Side-chain substitutions in a minibinder against a Lutibacter DUF4878 protein

The target is a DUF4878 domain-containing protein from Lutibacter.

Target sequence: MKKSAIYVAILTVFSFIGFYSCSGTSSNSPGKAVISLYEKMKSQDFEKVAKMYVTKDGEQLSEDEAKKIEGLIGMGSKEYEKKGGLDTITIDEEKINDDGTSAKVDFTVHYKNGDTDKEHASLIKVNGDWFIQVTNF

Starting binder sequence: SEEELRREAERLAREIRRKASPQFEEALAAFEESGDDSEEGVEDVMQKNYELVLPQVKDIEDQQLKLLPFVLFYDEAERKVEEILRRIRRRRAQ

In silico complex, binder last:
Amino acid sequence: MKKSAIYVAILTVFSFIGFYSCSGTSSNSPGKAVISLYEKMKSQDFEKVAKMYVTKDGEQLSEDEAKKIEGLIGMGSKEYEKKGGLDTITIDEEKINDDGTSAKVDFTVHYKNGDTDKEHASLIKVNGDWFIQVTNF
Amino acid sequence: SEEELRREAERLAREIRRKASPQFEEALAAFEESGDDSEEGVEDVMQKNYELVLPQVKDIEDQQLKLLPFVLFYDEAERKVEEILRRIRRRRAQ
Repeated sequence: MKKSAIYVAILTVFSFIGFYSCSGTSSNSPGKAVISLYEKMKSQDFEKVAKMYVTKDGEQLSEDEAKKIEGLIGMGSKEYEKKGGLDTITIDEEKINDDGTSAKVDFTVHYKNGDTDKEHASLIKVNGDWFIQVTNF
Repeated sequence: SEEELRREAERLAREIRRKASPQFEEALAAFEESGDDSEEGVEDVMQKNYELVLPQVKDIEDQQLKLLPFVLFYDEAERKVEEILRRIRRRRAQ
């Protein structure tokens, strides 16, 4: 039984305040950014998780977009709790493009009940920090 | 192409909505009948909408195609729940 869609929905909600002015220090690589995102998910710090997302063009989400994404994350986190919650993340592969501006990361999510999901993320580099890219409508 | 991806995402969202609609309409009716206008009650019915979409997208490899249905249905579900909340609160006031 495949659970990869749960993972997509859990990636998240944004607060527009302090988006890049706080610390974009969570990582200097795309894989470390994914790990940092999941550490914040595990601690249920969804406001900080939301700050790790940008539009396809690298811009902060609007307040309305951020609230919508936060709602989706909250619903997704309830699915995690059915499995005892998040345990750890392992990075399976990291591919950075030739000019270092975008990346794809394949990774495995481990849940406390022993289940796993294989997932991937697309990231872009903004002002030296890696962020999760989301699709515009 | 990006245009083809967007059109496929829209087609997928319509299919998911059509398949999920009977179960979600049942959940909305139960929500209204309960008279529960608490935040927890709202969260429960929104979670039901999420759970109806999730199994229909879980095997899709393209992350953009996975996300689009959740966003579209979040907006629609939120509007329907707000309409029901207004009816519950109006009945309670009188």

All structures and binding outcomes here are computed predictions, untested by experiment.

1. The starting binder receives Y50R in helix 2, K58E in a loop and L68V in helix 3, and is predicted to bind more weakly. Originally, Y50 lies against target A9, M75, G76 and E79, while L68 grazes target F137 and K58 has no stable partner. The variant cannot be placed reliably, so its contacts are unknown. Replacing an aromatic ring with a charge on a partly nonpolar surface is a plausible cause, though it is not tested alone. The starting design remains the running best.

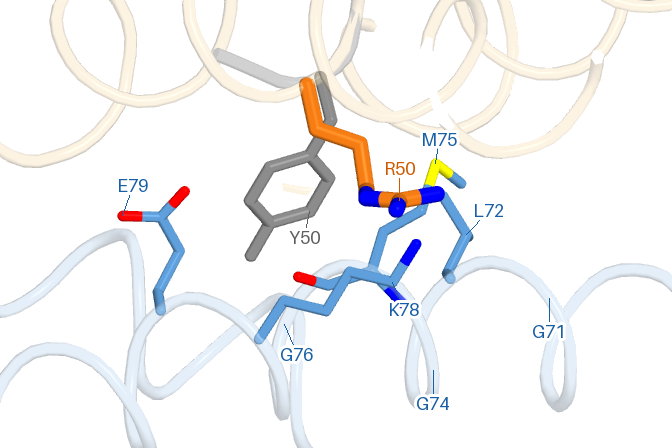
Y50R near target M75, G76 and E79, with the variant overlaid on the earlier pose, the old side chain gray, the new one orange and target residues blue. Only one of the repeated predictions is pictured each time, with dashes for its possible hydrogen bonds; only those that persist from model to model count as bonds in the text.

2. Pairing K19R in binder helix 1 with L54M in helix 2 decreases predicted affinity, and neither is kept. K19 makes no lasting contact, and L54 only brushes target E79. Both substitutions are conservative, yet no dependable model of the complex emerges. The sparse original contacts do not explain the loss.

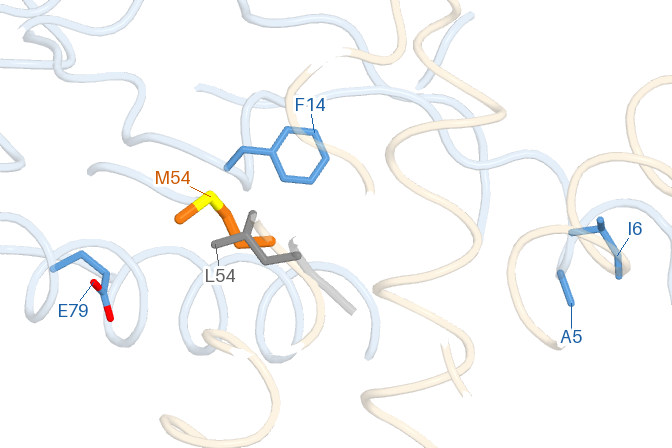
L54M beside target A5, I6, F14 and E79.

3. E15L in binder helix 1 and E78L in helix 3 bring a large predicted gain. Neither position steadily touches the target, as glutamate or as leucine. The binder shifts, however, bringing its L68 against target T135, while its Q63 stops resting on target H120. Leucine favors helices and removes a negative charge at each site, so the benefit may come indirectly through the binder's fold or overall charge. This variant becomes the running best.

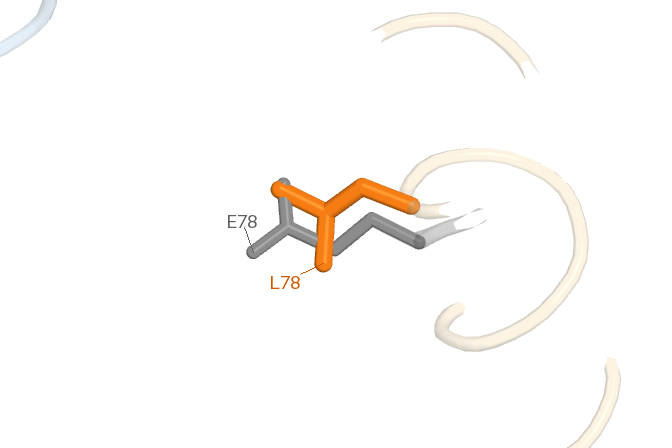
E78L, with no target residue near enough to be drawn.

4. With S21R in helix 1 and Q63S in helix 3, the binder is predicted to bind more tightly. Q63 hydrogen-bonds to target E119 and pairs backbone to backbone with target H120, whereas S63 bonds to the backbone of target S122. The pose moves, settling binder M46 on target M75 and breaking the salt bridge from binder E2 to target K56. Position 21 has no steady contact in either form, so the rearrangement around position 63 is the more direct, though unproven, explanation. Both substitutions carry forward.

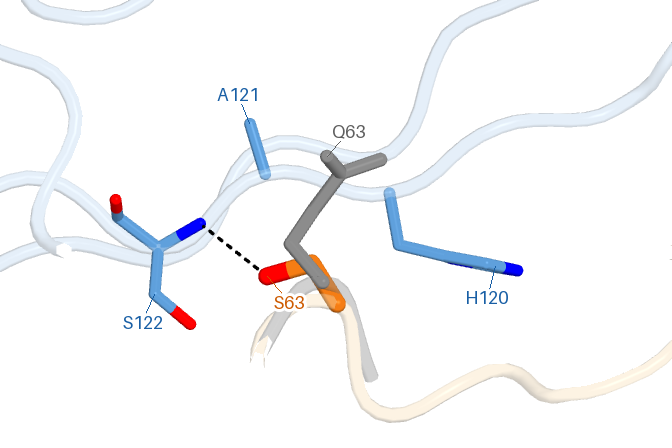
Q63S beside target H120, A121 and S122, with the old binder overlaid on the new pose.

5. Combining E51R in binder helix 2 with Q64N and P69I in helix 3 increases predicted affinity. E51 forms a salt bridge with target K82 but sits near the negative target E79; R51 reverses this, pairing with the glutamate and facing the like-charged lysine. Where Q64 only skims the surface, N64 hydrogen-bonds to the backbone of target Q133 and T135 and nestles against target V134 and T135. Binder position 69 has no stable partner, but removing proline may steady its helix. Elsewhere, binder E2 regains target K56 and binder L68 meets target F137, while binder M46 loosens from target M75. Any of the three substitutions could contribute, and all enter the running best.

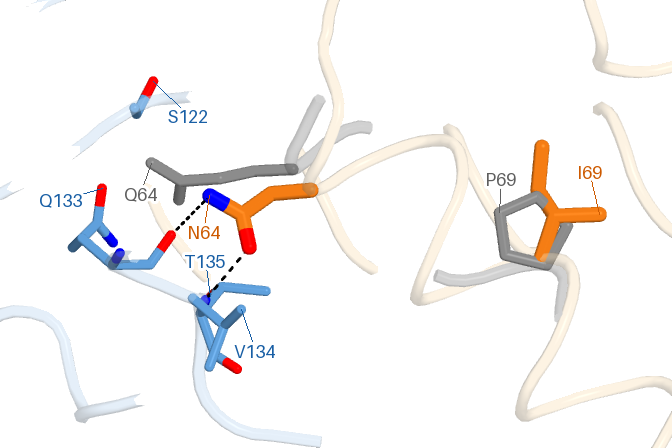
Q64N and P69I with target S122, Q133, V134 and T135.

6. V42Y in binder helix 2 and E61N in the following loop leave predicted affinity about the same. Position 42 stays out of steady contact. E61 leans on target H120, whereas N61 makes a backbone-to-backbone hydrogen bond with it. Binder D62 and S63 gain contacts nearby, but binder E2 loses its bonds to target K56 and T135, and binder N64 slips off target V134. These changes may cancel, and the running best stands.

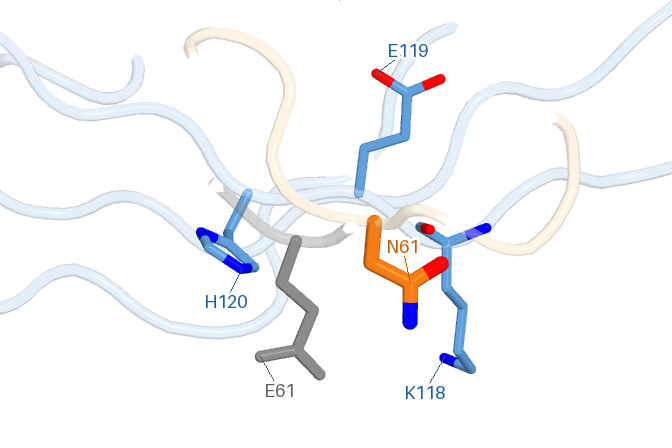
E61N beside target K118, E119 and H120.

7. E43T and M46S, both in binder helix 2, produce a predicted loss. The marginal contact of E43 with target K78 disappears, and S46 grazes target M75 much as methionine does. The pose shifts, altering how binder E2 and E61 meet the target and costing binder N64 its packing against target T135. Threonine and serine favor helices less than the residues they replace, so a less stable helix 2 may be responsible. The pair is dropped.

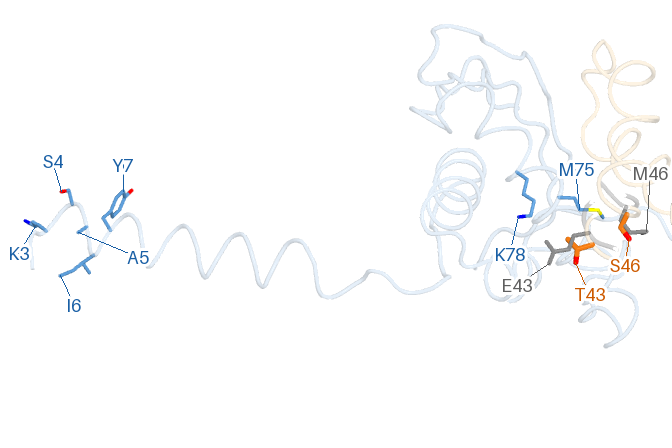
E43T and M46S near target K3 to Y7, M75 and K78.

8. The binder carrying L5M in helix 1, Q47H in helix 2 and E61D in the loop is predicted to bind more weakly. L5 sits against target T135, which M5 scarcely touches. H47 preserves the packing on target M75 and K78 and the hydrogen bond to target E79, but lacks glutamine's bond to the backbone of target M75. D61 still rests on target H120, while binder E2 loses its salt bridge to target K56. The missing backbone bond and looser packing at position 5 are both reasonable suspects. None of the substitutions is retained.

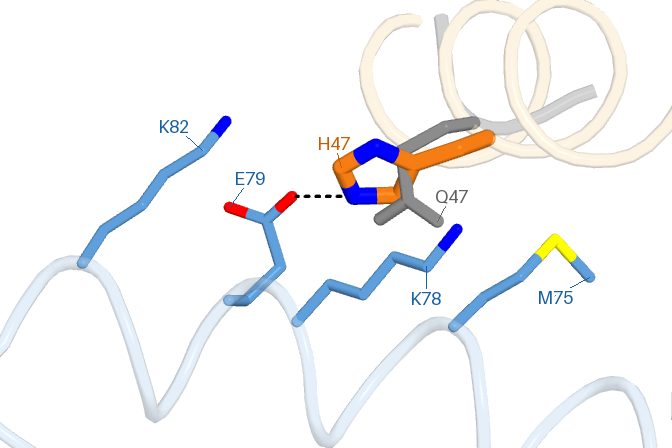
Q47H among target M75, K78, E79 and K82.

9. E39D in binder helix 2, E61D in the loop and D75P in helix 3 sharply decrease predicted affinity. D75 forms a salt bridge with target K68, which P75 hardly reaches. Position 39 has no steady partner, and D61 now bonds through its backbone to target H120. In the shifted pose, some contacts appear, but binder Y50 leaves target L72 and binder E2 loses its bonds to target K56 and T135. Proline is the likeliest cause, since it removes the charge and lacks the amide hydrogen that a helix needs. The running best is unchanged.

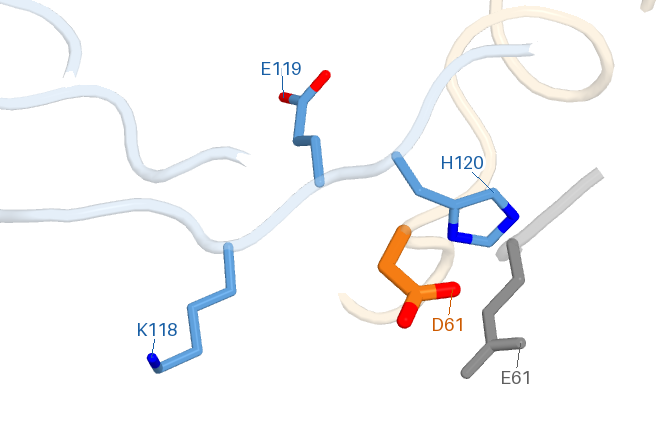
E61D beside target K118, E119 and H120.

10. A20L and L28F in binder helix 1, together with S63N in helix 3, yield a predicted gain. By this stage S63 only brushes target H120, A121 and S122, whereas the longer N63 hydrogen-bonds to the backbone of target H120. Binder E61 exchanges packing on that histidine for a hydrogen bond from its own backbone, and salt bridges from binder E2 and K66 are lost. Positions 20 and 28 make no steady target contact, but larger nonpolar side chains might improve packing within the binder. The credit cannot be divided, and all three join the running best.

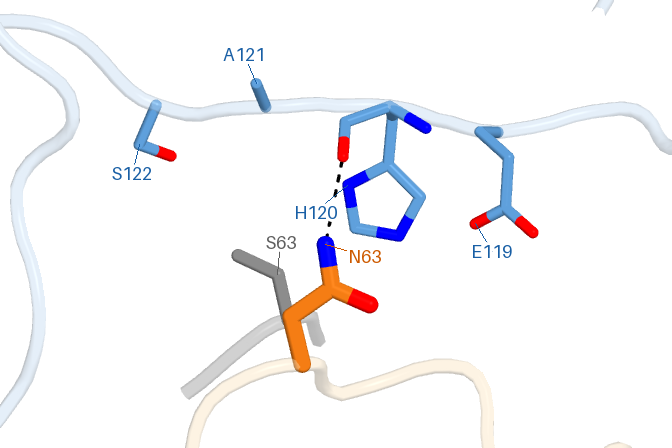
S63N alongside target E119, H120, A121 and S122.

11. With F70Q and Y74K in helix 3, the binder is predicted to bind far more weakly. Q70 still touches target L72, as F70 does. Y74 covers target K68, L72 and M75, while K74 lies against target G71, L72 and M75. Contact thus persists, but its chemistry changes: flexible polar side chains probably bury the target's leucine and methionine less favorably than aromatic rings do. Binder K66 regains a salt bridge with target E119, and binder E61 loses its bond to target H120. Both substitutions are discarded.

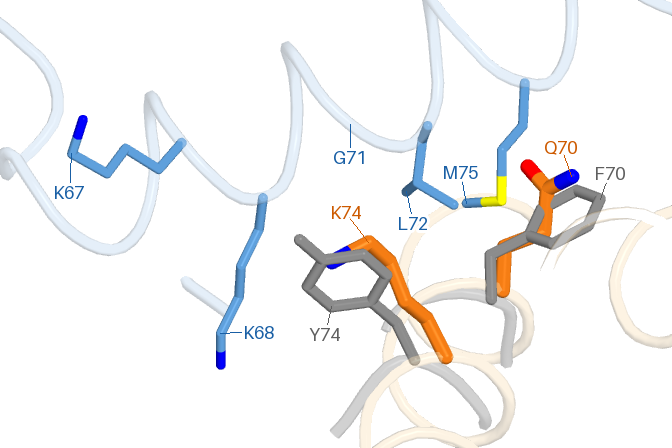
F70Q and Y74K facing target K67, K68, G71, L72 and M75.

12. Q47Y in binder helix 2, E61T in the loop and N64Y in helix 3 make little difference to predicted affinity. Y47 keeps glutamine's contacts except the bond to the backbone of target M75, and T61 retains the backbone-mediated bond to target H120. Y64 stays against target V134 and T135, giving up the bond to the latter's backbone while reaching target K56 and hydrogen-bonding to target Q133. Binder Y50 loses its packing on target E79. The new contacts at position 64 may offset these losses. The variant is not adopted.

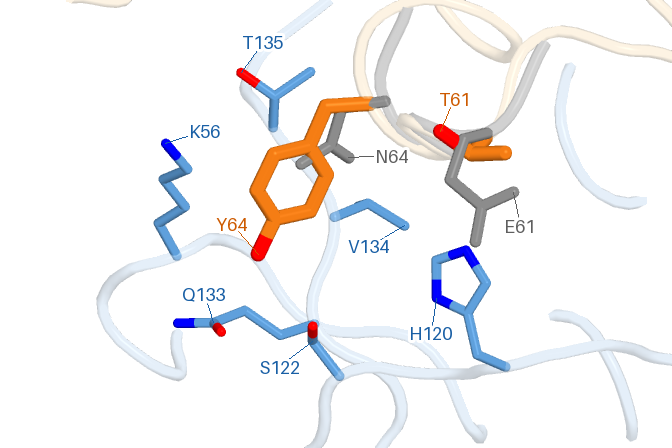
N64Y and E61T with target K56, H120, Q133, V134 and T135.

13. After R6K in binder helix 1 and K80R in helix 3, predicted affinity is essentially unchanged. R6 hydrogen-bonds to the backbone of target N136, a residue the shorter K6 only grazes, and position 80 has no stable contact either way. That hydrogen bond therefore appears to contribute little. The running best keeps R6 and K80.

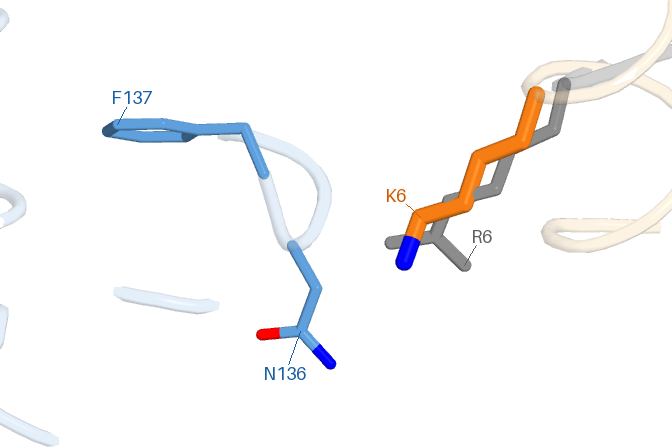
R6K beside target N136 and F137.

14. R6K, now paired with R90A in binder helix 3, gives neither a clear predicted gain nor a loss. K6 again gives up the bond to target N136, and position 90 has no steady partner before or after. Although the pose shifts, the result supports the inference that arginine is dispensable at position 6. Neither substitution carries forward.

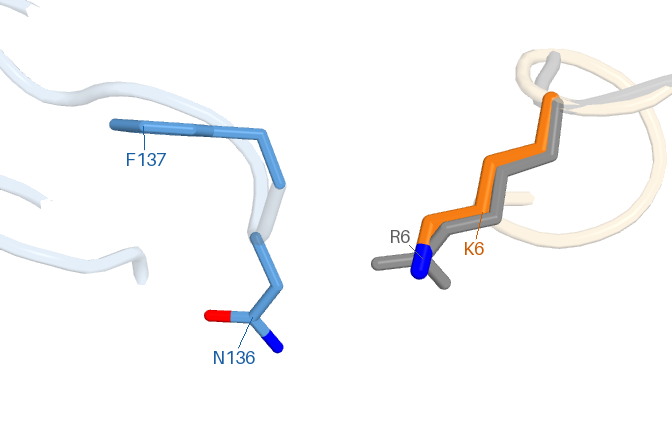
R6K in this variant, with target N136 and F137.

15. L54F in binder helix 2 and L67F in helix 3 decrease predicted affinity. L54 rests against target E79, a contact F54 does not hold. L67 fits among target I69, V134 and F137; F67 loses the valine, as does binder N64. The substitutions preserve hydrophobicity, so shape may be the problem, with rigid rings fitting less well than branched leucines. The running best retains both leucines.

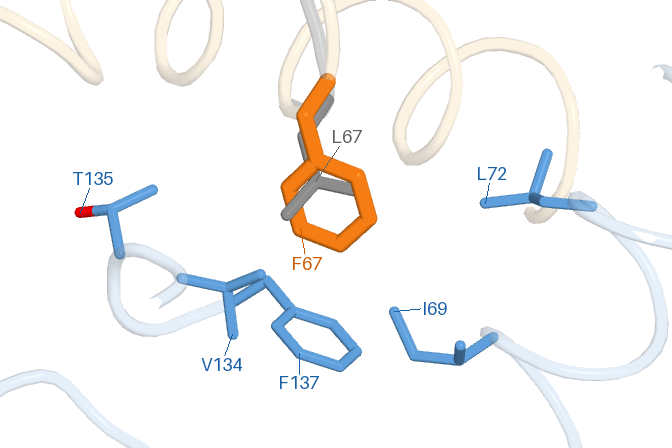
L67F among target I69, L72, V134, T135 and F137.

16. Y50K in binder helix 2, with N63Y and V71L in helix 3, leads to a large predicted loss and is rejected. In the running best, Y50 spans target L72, M75, G76 and E79, N63 bonds to the backbone of target H120, and V71 touches target F137. The variant has no trustworthy placement from which to read contacts. The parallel with trial 1 suggests that a positive side chain is a poor replacement for Y50, although both trials include other substitutions.

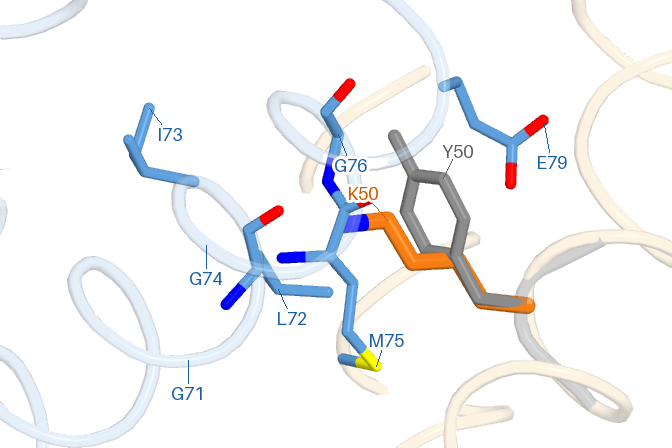
Y50K near target L72, M75, G76 and E79, with the variant overlaid on the earlier pose.

The overall best design comes from trial 10 and is predicted to bind far more tightly than the start, with a confidently modelled interface. It carries E15L, A20L, S21R, L28F, E51R, Q63N, Q64N, P69I and E78L.

Final binder sequence: SEEELRREAERLARLIRRKLRPQFEEAFAAFEESGDDSEEGVEDVMQKNYRLVLPQVKDIEDNNLKLLIFVLFYDEALRKVEEILRRIRRRRAQ

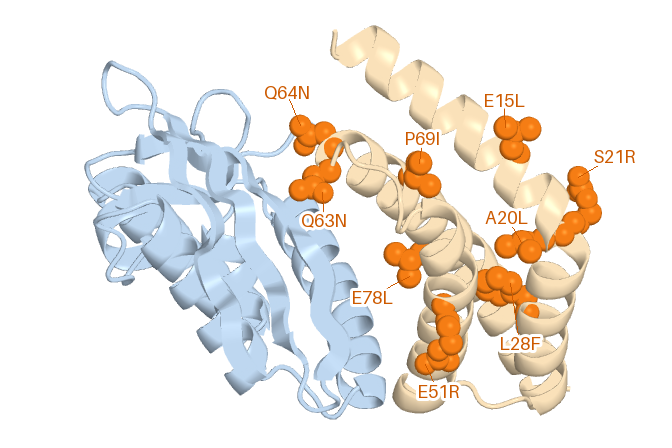
The final complex, with the target pale blue, the binder pale orange and side chains that differ from the start shown as orange spheres.

Against this target, the predictions favor a nonpolar center with polar contacts around it. Aromatic side chains at binder positions 50, 70 and 74 cover the target helix around L72 and M75. Aliphatic binder residues L67, L68 and V71 meet the patch around target F137, while binder L5 and L54 rest on target T135 and E79, respectively.

Around this center, the favored design uses the amides of binder Q47, N63 and N64 to bond to the target backbone, although tyrosines at 47 and 64 are tolerated together. Binder R51 and D75 supply charges opposite to target E79 and K68. Binder position 6 accepts lysine, and position 61, which bonds through its backbone, accepts asparagine or threonine. Nonpolar substitutions away from the interface also deserve attention, since E15L with E78L gives the largest predicted gain without steady target contact.

The predictions argue against replacing the central aromatics with flexible polar or charged residues, enlarging binder L54 and L67 to phenylalanine, putting proline at binder position 75, or placing weaker helix formers at binder positions 43 and 46. Because every trial combines substitutions, each preference at a single position remains an inference.